# Minibinder design against a Chitinophagaceae MORN repeat protein

The target was a MORN repeat protein from Chitinophagaceae.

Target sequence: MKIKHAYAKLLFRLFIILAIPFAGHAQKTKTANQPVYGKYGCTASRFSGGQIEYTPKGSFVIKANGTYTYYGFKEPSNGKFTVDKDGNLLFTGGYFNGGKAEKIDRPNKFFLTAPGISEHRWTCGLVN

Starting minibinder: MSLKERFEKVAREIAKALGLSGEEEDKYVDKNVDLYVGQLDDEDVKRVIEYFKKILEKLKAAQ

A model of the two together, with the target as the first chain:
Amino acid sequence: MKIKHAYAKLLFRLFIILAIPFAGHAQKTKTANQPVYGKYGCTASRFSGGQIEYTPKGSFVIKANGTYTYYGFKEPSNGKFTVDKDGNLLFTGGYFNGGKAEKIDRPNKFFLTAPGISEHRWTCGLVN
Amino acid sequence: MSLKERFEKVAREIAKALGLSGEEEDKYVDKNVDLYVGQLDDEDVKRVIEYFKKILEKLKAAQ
Repeated sequence: MKIKHAYAKLLFRLFIILAIPFAGHAQKTKTANQPVYGKYGCTASRFSGGQIEYTPKGSFVIKANGTYTYYGFKEPSNGKFTVDKDGNLLFTGGYFNGGKAEKIDRPNKFFLTAPGISEHRWTCGLVN
Repeated sequence: MSLKERFEKVAREIAKALGLSGEEEDKYVDKNVDLYVGQLDDEDVKRVIEYFKKILEKLKAAQ
């Protein structure tokens, strides 16, 4: 039942509380590539001394309204994301600004890169 | 034994191998539980447990 994508900007059936959703044209015409919304816990790993070492990198929460919060610092860092056709998350604002969570061939798991992240990448998985 | 309990066990053995006892041992374990068990998916917690076991092996070999 698709009438016209043309005016998805009109906040289809979104509550007035969500008036901000127009700002990003965040709605896609499909839901097939949406992530499971919730908390994702992250680690960085590196090979050192003949073994893989793991460093905790905190967590981030993603919500269906296109916002995320990173909890790796004393104060939360807030921003937004969009979901591309492959199910990757493209971050704007906040600590992950300009970063990407790339969906990998495991359920609810991403490789995260961003300009502010010094490691090659973080591995982030859904915390149940 | 739960995944949390498995992690606590290896973290506590590491704390003891580092010479911690009593309150300091408890703080070490609690800090690491907060950093890992409540923050990661189960697959990654299991990987961290294996990493901690290797740390423990190295600590014991150095004694």

All structures and effects on binding described here were computed predictions, and none was measured.

Design 1. Y51E and K58E, both in helix 3 of the starting binder, gave a large predicted loss. In the parent, Y51 lay against target Q51, E53 and Y54, and K58 hydrogen-bonded to target Q51. The variant could not be placed reliably on the target. Two new carboxylates near target E53 may have been repelled, though neither swap was tested alone.

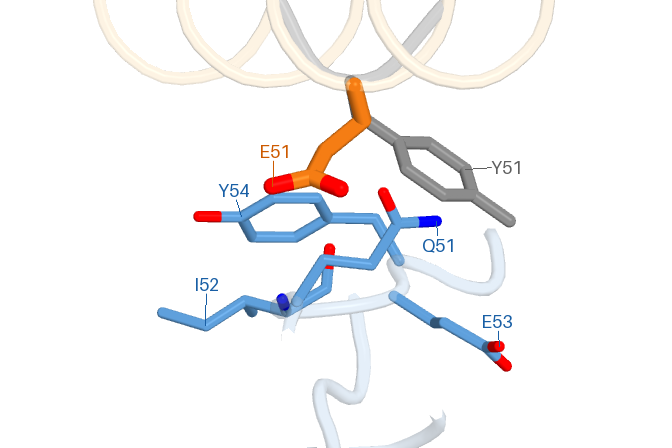
Y51E overlaid on the parent's pose near target Q51, E53 and Y54, with the old side chain gray, the new one orange and target residues blue. In every panel, a dashed line is a polar contact in that particular model; the text goes by what most predictions agree on, which may be fewer bonds.

Design 2. With D44I in helix 3, predicted binding was sharply reduced. D44 had formed a salt bridge with target K109, and no dependable binding mode emerged with isoleucine. A hydrocarbon side chain cannot pair with a lysine's charge, which probably explains the loss.

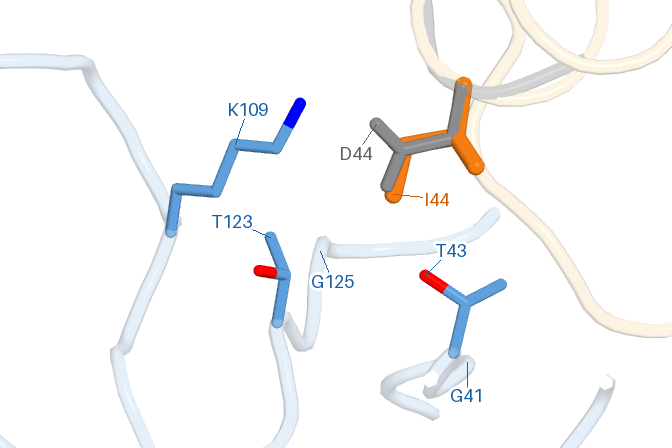
D44I overlaid on the parent's pose, near target T43, K109 and T123.

Design 3. Y51S in helix 3 improved predicted binding. The serine gave up the ring's contacts with target Q51 and E53, kept touching target Y54, and hydrogen-bonded to the backbone of target I52. A short hydroxyl side chain seemed to suit this strand better than a bulky ring. This design became the parent.

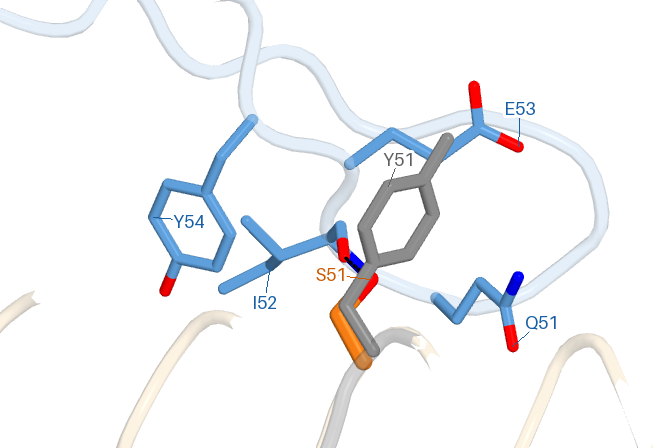
Y51S beside target Q51, I52, E53 and Y54.

Design 4. Q39N, in the loop between helices 2 and 3, was predicted to be strongly deleterious. The parent's glutamine hydrogen-bonded to target K39, whereas the variant had no trustworthy placement. Asparagine carries the same amide on an arm one carbon shorter, so reach may have been the problem.

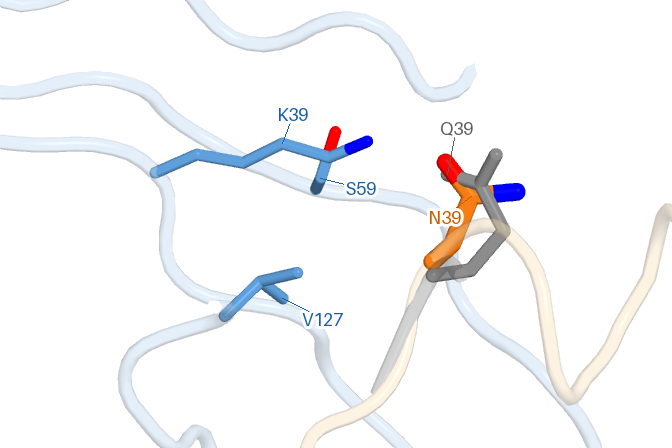
Q39N superposed on the parent's pose, with target K39, S59 and V127.

Design 5. Combining L35M in helix 2 with Q39E in the loop greatly reduced predicted binding. Methionine still rested on target P56, as leucine had, and glutamate turned the hydrogen bond with target K39 into a salt bridge. The binder shifted on the target, but these reasonable-looking contacts did not explain the loss, and neither swap could be singled out.

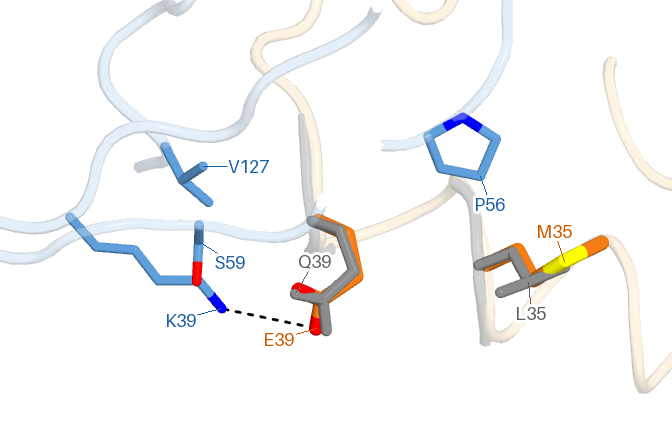
Q39E and L35M with target K39 and P56.

Design 6. A large predicted loss followed L35V in helix 2. Leucine had leaned on target P56, and with valine the binder's position became uncertain. Valine is shorter and, being β-branched, less suited to a helix, and either property could have mattered.

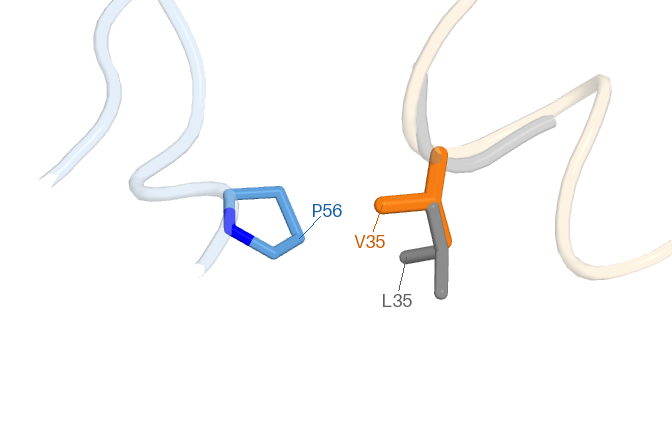
L35V overlaid on the parent's pose beside target P56.

Design 7. The loop swap D41E was predicted to be highly deleterious. D41 had made a salt bridge with target K109 while sitting against target G125. Glutamate preserved the charge, yet no reliable complex was found, suggesting that the extra carbon fitted poorly here.

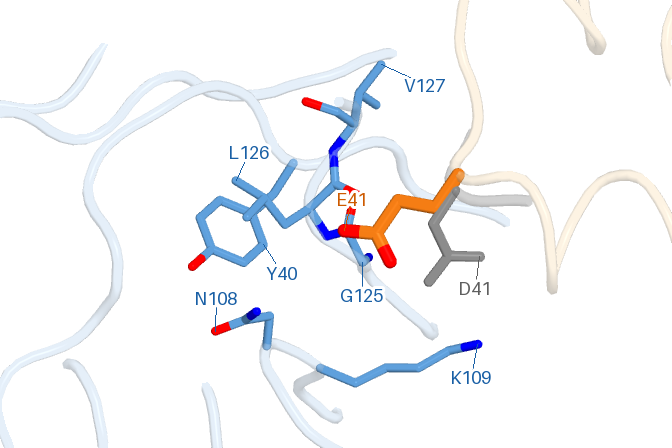
D41E superposed on the parent's pose, near target K109, G125 and L126.

Design 8. L40I in the loop and K58R in helix 3 together produced a predicted gain. Isoleucine retained leucine's contacts with target G41 and T43 but dropped target C42. In the parent, K58 hydrogen-bonded to the backbone of target G49 and touched target Q51; arginine kept that bond and exchanged the latter contact for a salt bridge with target E53. The new charge pair was a plausible contributor, although the swaps were not separated. Both were carried forward with Y51S in the new parent.

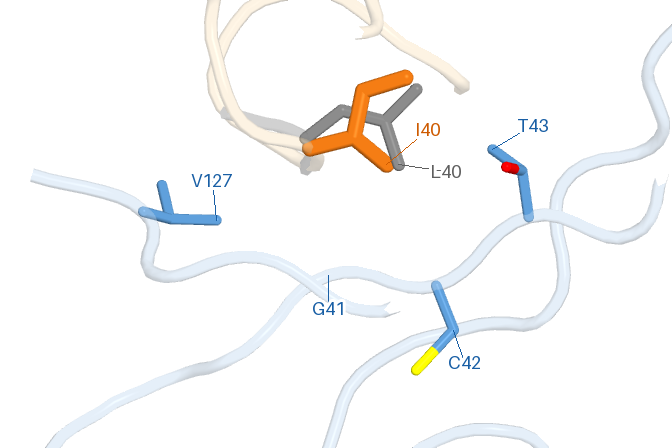
L40I with target G41, C42 and T43.

Design 9. Predicted binding fell steeply with E43R in helix 3. E43 had formed salt bridges with both target R106 and target K109, and the variant found no convincing position. Reversing the charge presumably turned attraction to this basic patch into repulsion.

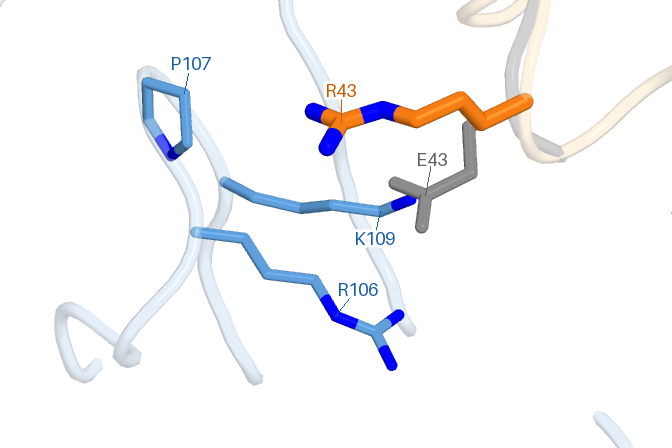
E43R overlaid on the parent's pose, with target R106, P107 and K109.

Design 10. The helix 3 swaps E43K and V48K brought a large predicted loss. In the parent, E43 paired with target R106 and K109, and V48 made a hydrophobic contact with target Y54. The variant's placement was unreliable. The result agreed with design 9 in arguing against a positive charge at position 43, but the share due to V48K remained unknown.

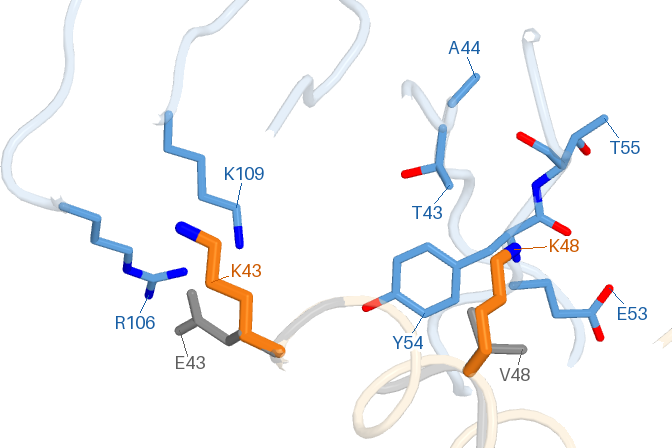
V48K and E43K overlaid on the parent's pose, near target Y54, R106 and K109.

Design 11. D41N in the loop severely reduced predicted binding. Where aspartate had engaged target K109 and G125, asparagine made no persistent contact, and the binder adopted a different pose. This swap kept the size and removed the charge, while design 7 kept the charge and added length, so the position appeared to need both features of aspartate.

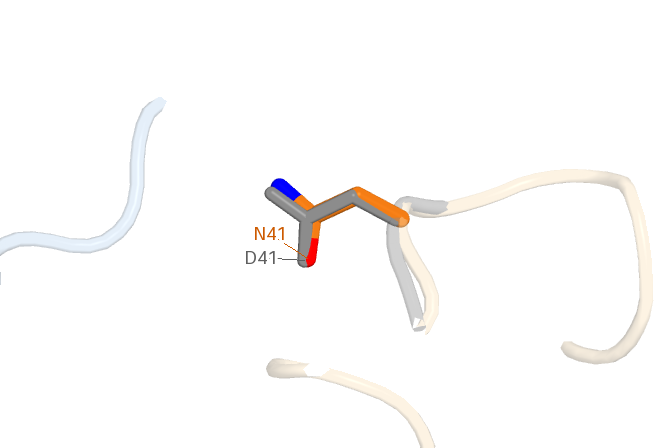
D41N with the parent laid onto the new pose and no target residue close enough to draw.

Design 12. The loop swap I40E was predicted to be very deleterious. Isoleucine had covered target G41 and T43, and glutamate yielded no well-defined complex. Pressing a carboxylate against this uncharged strand surface would probably strip away its water with little in return.

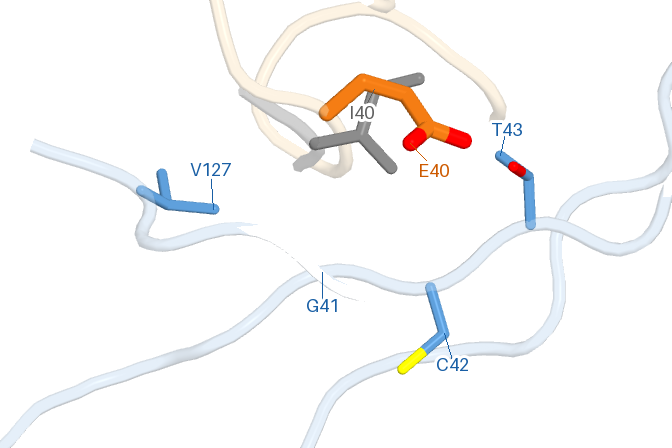
I40E superposed on the parent's pose, with target G41, C42 and T43.

Design 13. S51Y, which restored the starting residue in helix 3, caused a large predicted loss. Tyrosine again spread over target Q51, E53 and Y54, at the expense of serine's hydrogen bond to the backbone of target I52. Binder Y36 also lost its hydrogen bond to the backbone of target Y54. The ring may have kept the binder from settling closely along this strand, consistent with design 3.

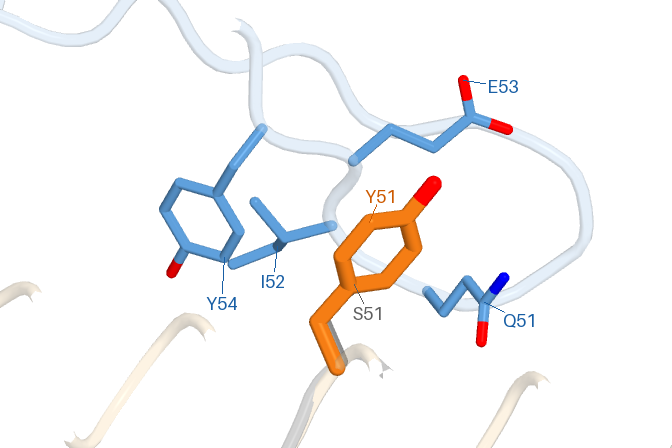
S51Y beside target Q51, I52, E53 and Y54.

Design 14. When E43Q and R58E were introduced in helix 3, predicted binding was heavily reduced. The salt bridges from E43 to target R106 and K109 disappeared, as did the bonds from R58 to target G49 and E53. The binder took a different pose, with Q43 hydrogen-bonding to target E75 and E58 only grazing target S118. Disrupting charge pairs toward both ends of the helix probably unseated it, though the separate effects were unresolved.

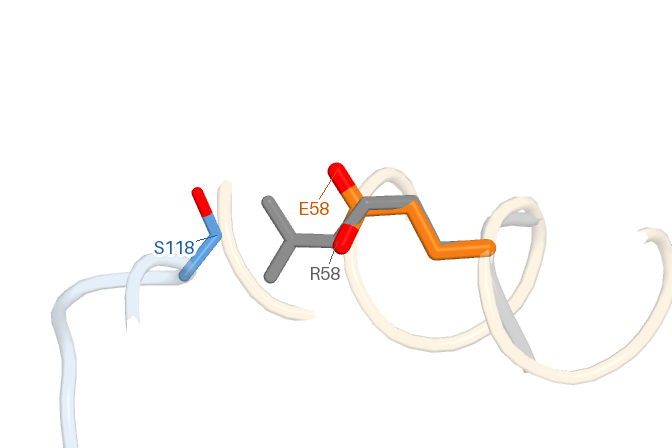
R58E near target S118, with the parent laid onto the new pose.

Design 15. Y36V in helix 2 reduced predicted binding. Valine still touched target P56 but could not supply tyrosine's hydrogen bond to the backbone of target Y54. The binder shifted, and Q39, I40 and D41 lost their respective contacts with target K39, T43 and K109. Meanwhile, binder L35 gained contacts with target K57 and G58, including a backbone-to-backbone hydrogen bond with the glycine, which may have partly compensated.

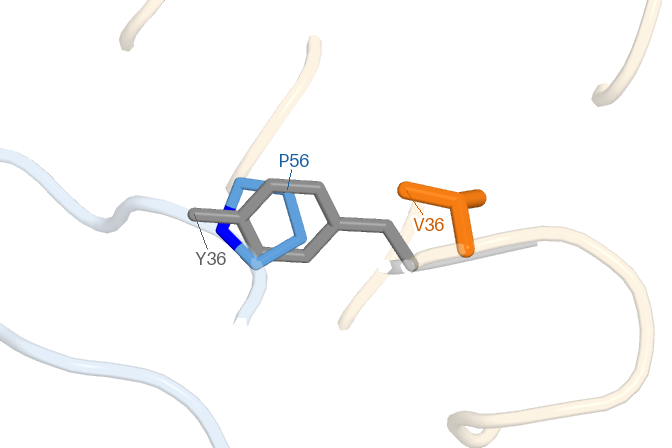
Y36V beside target P56, with the parent laid onto the new pose.

Design 16. I40L in the loop, paired with R47F in helix 3, was predicted to be strongly deleterious. In the parent, I40 touched target G41 and T43, while R47 lay on target Y54, close to the like charges of target R106 and K109. Although phenylalanine removed that possible repulsion, the variant could not be positioned with confidence. Earlier parents had carried leucine at 40, making R47F the likelier cause, but it was not tested alone.

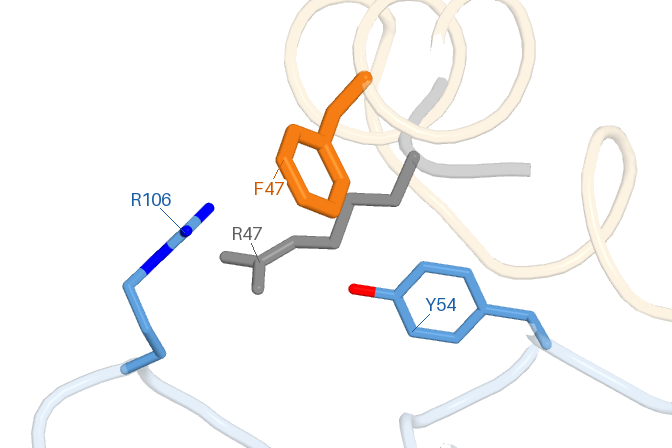
R47F with target Y54 and R106.

Design 17. R58P in helix 3 led to a large predicted loss. Arginine had bonded to the backbone of target G49 and paired with target E53, whereas proline held no lasting contact. Proline lacks the reach and charge for those interactions and may also have distorted the helix.

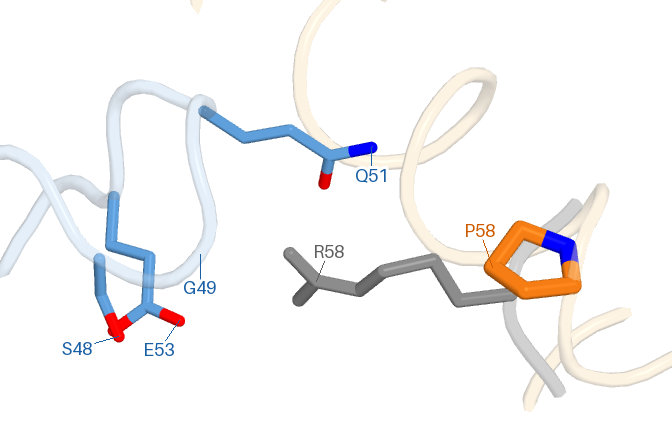
R58P with target S48, G49, Q51 and E53.

The best overall was design 8, carrying L40I, Y51S and K58R. Its predicted binding was greatly improved over the starting binder, and its interface was modelled with confidence.

Final minibinder: MSLKERFEKVAREIAKALGLSGEEEDKYVDKNVDLYVGQIDDEDVKRVIESFKKILERLKAAQ

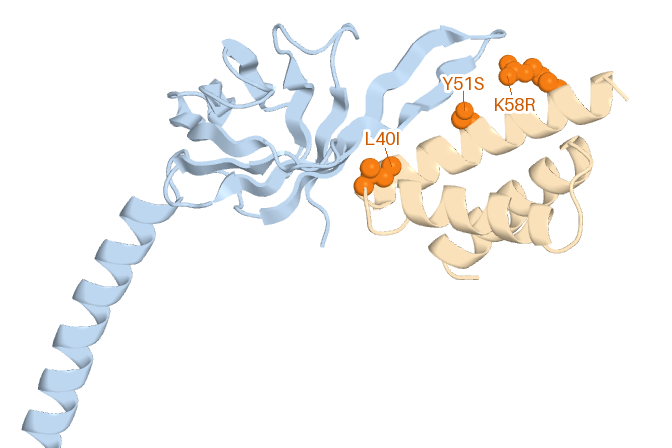
The whole final complex, with the target pale blue, the binder pale orange and the side chains from L40I, Y51S and K58R as orange spheres.

The predictions favored an interface carried by the end of helix 2, the following loop and one face of helix 3. Facing target R106 and K109, they preferred an acidic cluster of D41, E43 and D44, with aspartate's short length apparently important at 41. They also favored leucine at 35 against target P56, tyrosine at 36 to reach the backbone of target Y54, glutamine at 39 for target K39, and an aliphatic side chain at 40 over target G41 and T43.

Further along helix 3, the preferred arrangement placed R47 and V48 on target Y54, a small hydrogen-bonding serine at 51 beside the backbone of target I52, and a long basic side chain at 58, where arginine reached both target G49 and target E53. The predictions argued against neutralizing or reversing the acidic cluster, shortening the side chains at 35, 36 or 39, and placing an acid at 40, a tyrosine at 51 or a proline at 58. Even conservative swaps such as Q39N and D41E carried large predicted losses, suggesting that side-chain length mattered here alongside chemical type.